# Tuning a minibinder against a Campylobacter methyltransferase

Our target is a class I SAM-dependent methyltransferase from Campylobacter, possibly just one domain of it.

Target sequence: MYIKNLKGFKYPDAELIRYFFKNNLDKTPQKVLELGSNNGNNLSLFASYGYETIGVELDATNIKNANFNFKNIYKFKNYSFINADMRDFARNTNGIKADILLIPNVINYITKHDFTELLSNLRQNQDMGGVAGYF

Our starting minibinder has 93 residues: GRSLQEEHAAAQAKAAARGPELREIFGDVRFEDFTLEEVQVMMRFQAKPFEALGDPQYRELAELLRRASRATSRDEQLRLAREIGAVIDRLQQ

The site on the target is largely helical. It offers nonpolar side chains such as I17, F21, L45, I73 and Y74, the charged E15 and R18, and a loop carrying L6, F9, Y11 and P12. The binder lays its second helix across this surface, and the preceding loop reaches the target's A14 and R18.

All the structures and binding effects we discuss are computed, and none has been measured. We compare each variant with the working design, the best one up to that point. Substitutions are always in the binder.

## S3->R and E38->W

With S3->R and E38->W, predicted affinity falls sharply. Binder S3 has no steady contact, but E38, on helix 2, rests against the target's I17 and R18. The variant cannot be placed reliably on the target. A bulky indole may suit that spot poorly, though we cannot separate the two substitutions.

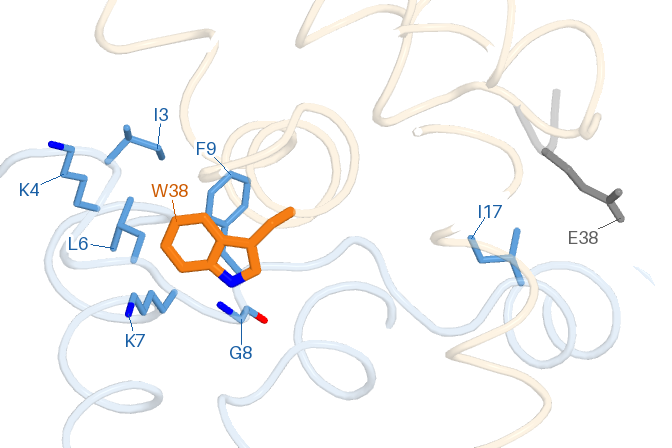
E38->W near target I17 and F9, overlaid on the earlier pose, with the old side chain gray, the new one orange and target residues blue. The close-ups each come from a single predicted structure, whose polar contacts are dashed; the text follows the consensus of the predictions, so the two can differ.

## F34->R

F34->R greatly improves predicted binding. The loop phenylalanine lies against the target's A14 and R18. Arginine keeps those contacts, and adds a hydrogen bond to the A14 backbone and a salt bridge with target E15. Binder E38 also gains a salt bridge with target R18.

These polar interactions apparently outweigh the cost of bringing two arginines close together. This becomes our working design.

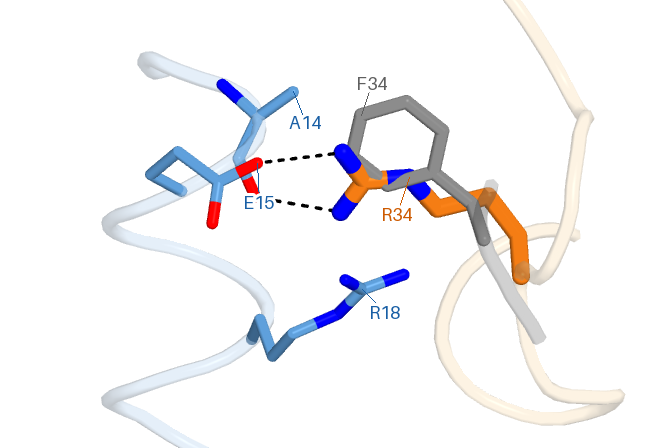
F34->R with target A14, E15 and R18.

## M42->F and L53->V

Next come M42->F and L53->V, both on helix 2, and predicted affinity decreases steeply. Phenylalanine makes fuller contact with the target's A14 and I17 than methionine does. Valine, however, loses the leucine's contact with target I3 and only grazes N5, and the binder shifts. A closer fit at one position does not guarantee a better interface.

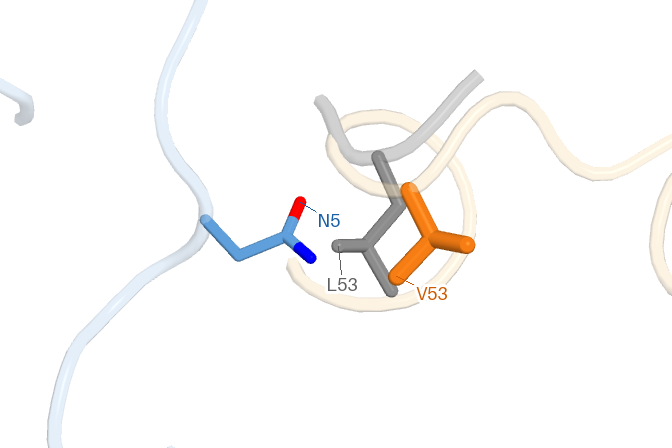
L53->V beside target N5, with the old binder overlaid on the new pose.

## R34->I and E37->N

The pair R34->I and E37->N is expected to reduce affinity greatly, and no dependable binding arrangement emerges. Isoleucine cannot make the arginine's bonds to target E15 and A14. On helix 2, asparagine replaces a glutamate that leans on target F21 near the like-charged D26. Any relief of that repulsion is evidently not enough.

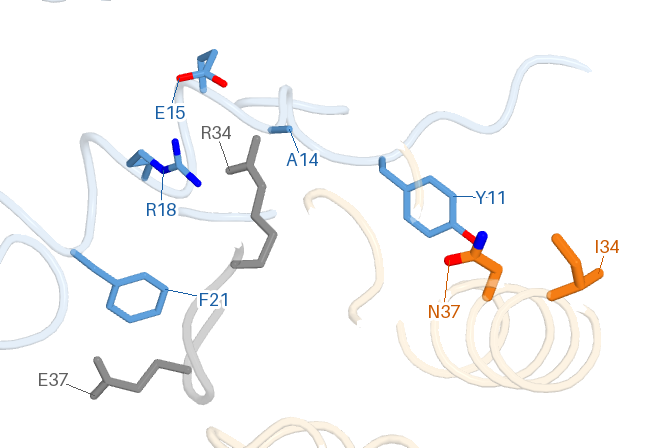
R34->I and E37->N near target A14, E15, R18 and F21, overlaid on the earlier pose.

## V29->I and E38->Y

For V29->I with E38->Y, predicted binding is much reduced. Loop residue V29 only brushes target Y11, whereas E38 touches the target's I17, R18 and F21 and pairs with R18's charge. The variant's placement is uncertain. Tyrosine cannot supply that salt bridge, which is a plausible cause.

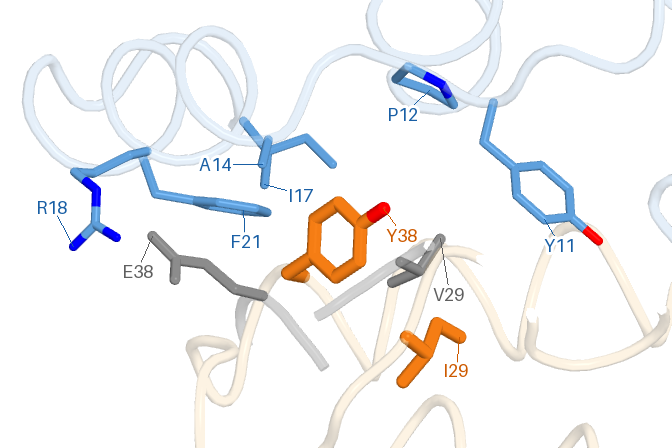
V29->I and E38->Y with target Y11, I17, R18 and F21.

## E38->R and K48->E

Now we reverse two charges on helix 2, E38->R and K48->E, and predicted affinity falls a long way. The first puts a positive charge where a negative one pairs with target R18. The second replaces a lysine lying along target Y74. Repulsion from R18 seems likely, but without a trustworthy model of the complex that remains an inference.

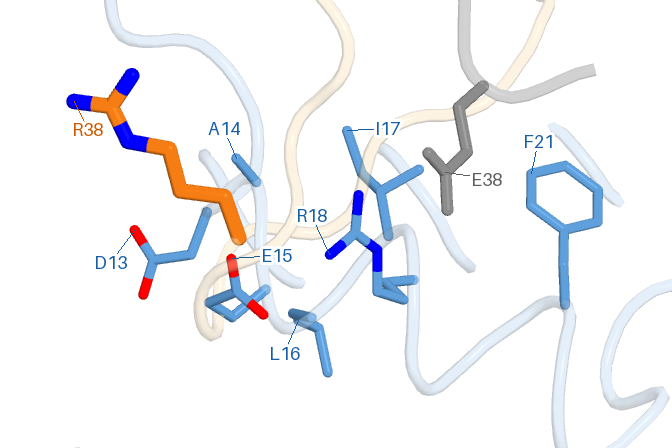
E38->R near target E15, I17, R18 and F21, overlaid on the earlier pose.

## E24->R and F26->A

Under E24->R and F26->A, both in the loop, predicted affinity decreases. Binder position 24 has no steady contact either way. Alanine gives up the phenylalanine's light touch on target Y11, and the binder moves. So small a change in contacts does not clearly explain the result.

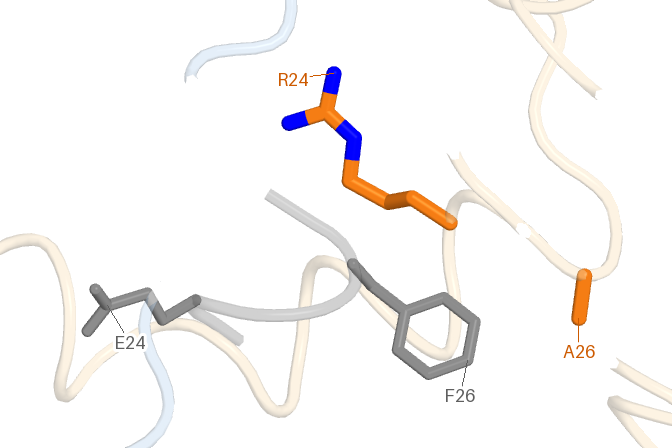
E24->R and F26->A, with the old binder overlaid on the new pose and no target residue close enough to draw.

## R44->E and K48->R

Combining R44->E and K48->R on helix 2 reduces predicted binding. Arginine at 48 meets target Y74 just as lysine does. At 44, glutamate loses the arginine's glancing contact with the target's S48 and Y49. Reach may matter there, although neither substitution is tested alone.

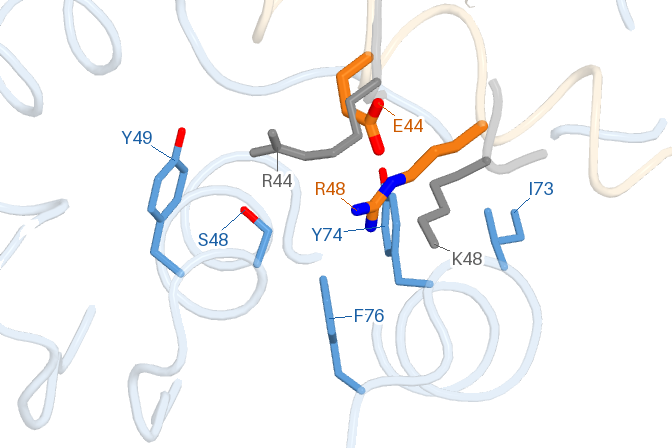
R44->E and K48->R with target S48, Y49, I73 and Y74.

## D33->E

D33->E adds just one methylene, and predicted affinity falls. This loop residue hydrogen-bonds to target R18 through its backbone, and the bond survives. The contacts offer no explanation; perhaps aspartate better supports the loop's shape.

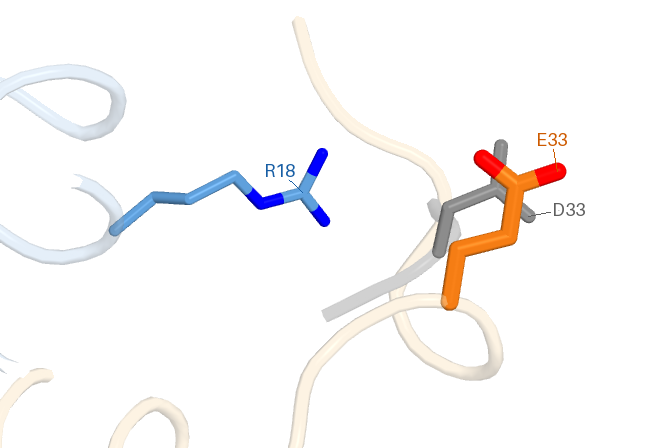
D33->E with target R18.

## V41->T and F45->V

With V41->T and F45->V, predicted binding is severely reduced. Both sit in the middle of helix 2. V41 touches the target's I17, F21 and Y49, while F45 nestles among its P12, S44, L45 and Y74. The variant finds no convincing position. Threonine adds polarity at 41, and valine at 45 is probably too small to fill the ring's space.

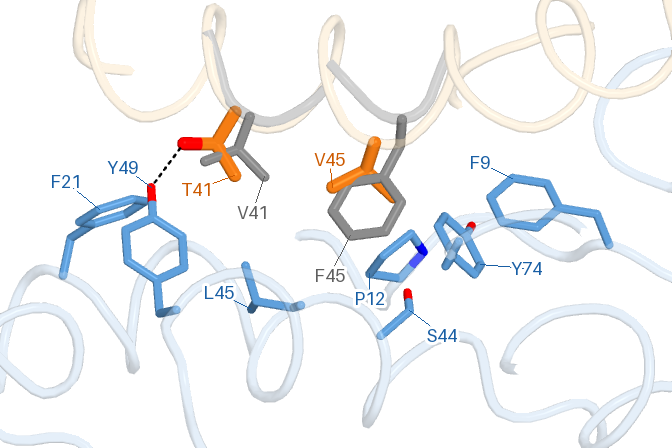
V41->T and F45->V with target P12, F21, S44, L45, Y49 and Y74.

## V41->T and P49->A

Pairing V41->T with P49->A is expected to enhance affinity. Threonine keeps the target's I17 and F21 but leaves Y49, and alanine keeps its F9 but leaves L6. The binder resettles, bringing its K48 against target I73 and its Y58 against target Y2.

Proline disrupts a helix's backbone hydrogen bonding, so alanine may let helix 2 sit better, but the credit belongs to the pair. Since threonine is tolerated here, F45->V looks the likelier cause of the previous loss. We carry both substitutions into the working design.

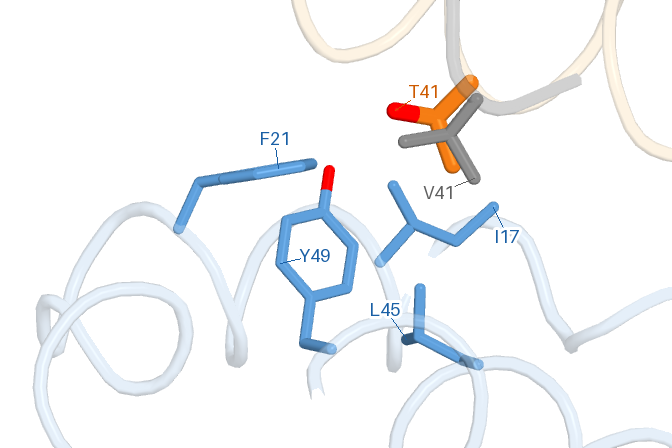
V41->T with target I17, F21, L45 and Y49.

## R34->L

With R34->L alone, predicted affinity decreases dramatically, and the complex is no longer modelled with confidence. Leucine offers neither the salt bridge to target E15 nor the hydrogen bond to target A14. This time the loss belongs to position 34 alone. Of the residues tried here, arginine seems best able to combine surface contact with polar bonds.

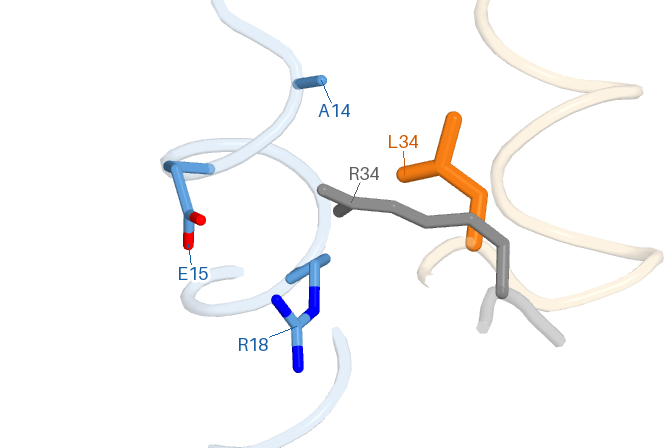
R34->L with target A14, E15 and R18.

## L36->P

L36->P lowers predicted affinity. Neither residue makes steady contact with the target, yet the distant backbone hydrogen bond from binder L91 to target Y2 disappears. Proline early in helix 2 may subtly alter the scaffold.

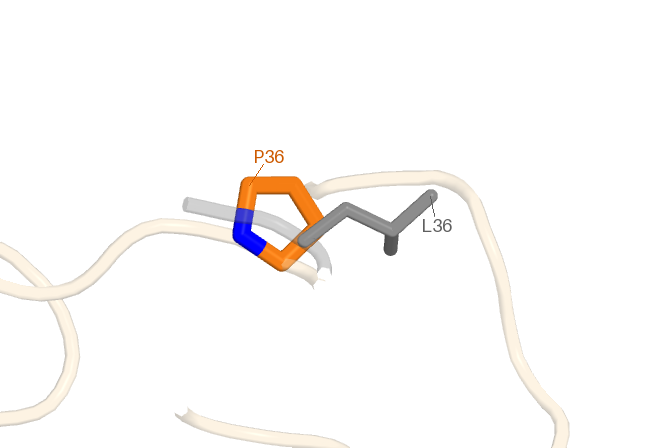
L36->P, with no target residue close enough to draw.

## R44->Y

R44->Y is expected to reduce affinity substantially. In the working design, this arginine now hydrogen-bonds to target Y49, whereas tyrosine makes no lasting contact. The binder shifts, losing the contact of its K48 with target I73 and those of its Y58 and L91 with target Y2. The arginine probably helps hold the whole arrangement.

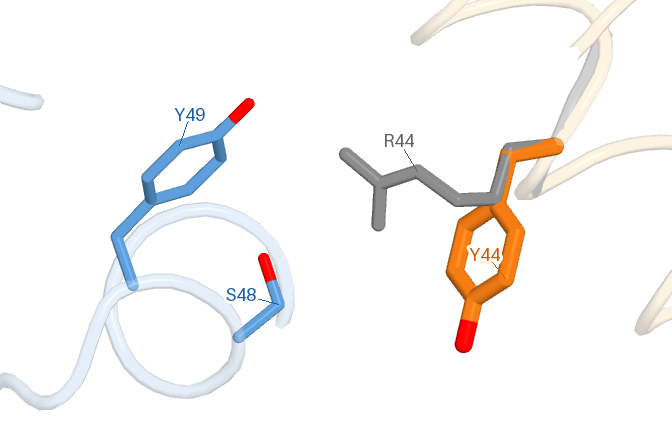
R44->Y with target S48 and Y49.

## D33->E and R44->Y

When D33->E joins R44->Y, predicted binding is reduced, though less than with R44->Y alone. The backbone bond to target R18 persists, and the bond to target Y49 is lost. As the binder moves, its M42 gains contact with target I17, while K48 leaves target I73 and L91 loses its bond to target Y2. Two individually unfavorable substitutions need not add up.

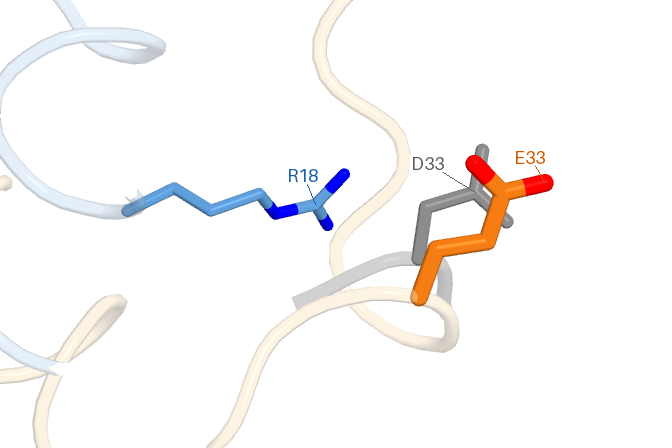
D33->E with target R18.

## I25->E

For I25->E, predicted affinity falls markedly. The loop isoleucine only skims the target's I3 and Y11, and glutamate retains just Y11. The binder slides, so that its I88 meets target Y2 while the L91 hydrogen bond breaks. A charge may be unwelcome in these nonpolar surroundings, or may disturb the loop itself.

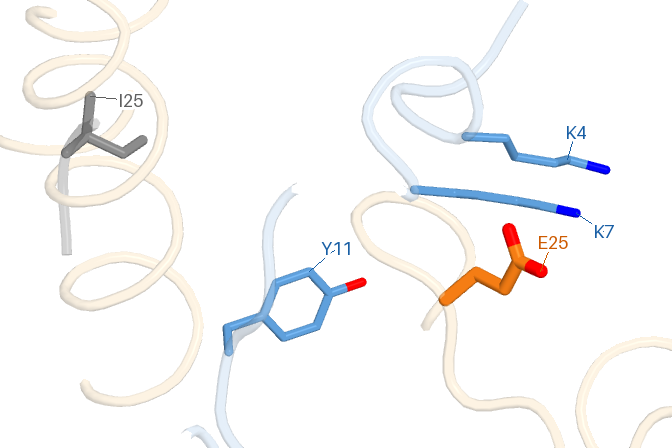
I25->E near target K4, K7 and Y11, with the old binder overlaid on the new pose.

## R18->K and R44->Y

With R18->K and R44->Y, predicted affinity decreases greatly. The binder's own R18, on helix 1, has no steady target contact, and neither does lysine. Tyrosine again forfeits the bond to target Y49. The shifted binder gains a contact between its L4 and target Y109, but loses K48's contact with target I73 and L91's bond to target Y2. R44->Y alone could account for this outcome.

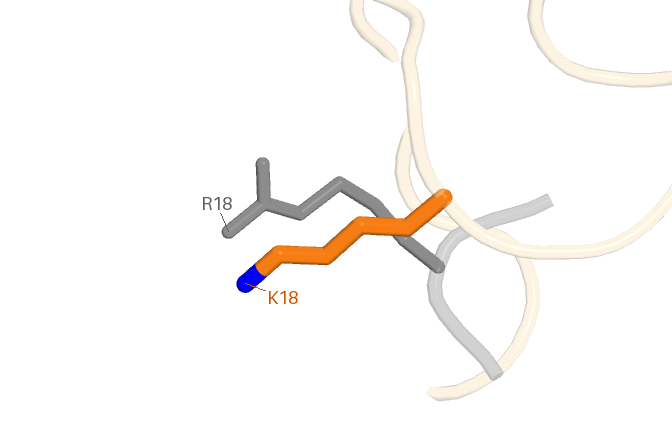
R18->K, with the old binder overlaid on the new pose and no target residue close enough to draw.

## What this target wants from a binder

The best design overall carries F34->R, V41->T and P49->A. Its interface is confidently modelled, and its predicted binding is greatly improved over the start.

Final sequence: GRSLQEEHAAAQAKAAARGPELREIFGDVRFEDRTLEEVQTMMRFQAKAFEALGDPQYRELAELLRRASRATSRDEQLRLAREIGAVIDRLQQ

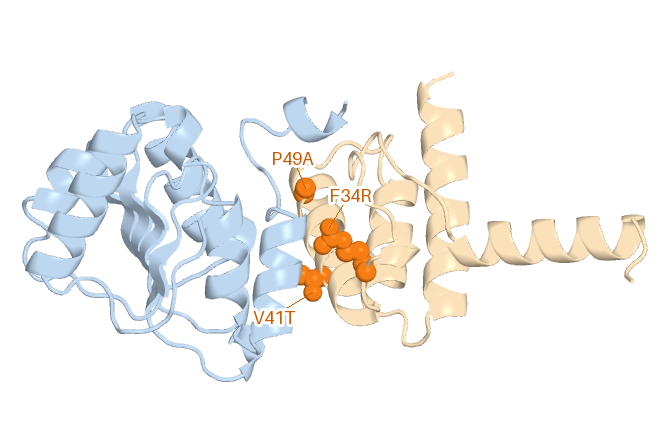
The final complex, with the target pale blue, the binder pale orange and the side chains that differ from the start as orange spheres.

The predictions favor complementary charges at one end of the site: arginine at binder position 34 for target E15 and the A14 backbone, and glutamate at 38 for target R18. Beside them, they prefer aspartate to glutamate at 33.

Along helix 2, they favor arginine at 44, reaching target Y49, and the combination of threonine at 41 and alanine at 49. They also support keeping phenylalanine at 45 among the target's P12, L45 and Y74, lysine at 48 against its I73 and Y74, and leucine at 53 against its L6, although these are only changed in pairs. Farther along, binder F50, Y58 and L91 hold the target's N-terminus around Y2.

The predictions argue against aliphatic residues at 34, aromatic or positive ones at 38, tyrosine at 44, glutamate at 25 and proline at 36. Even a residue with little direct contact may help set how the binder sits.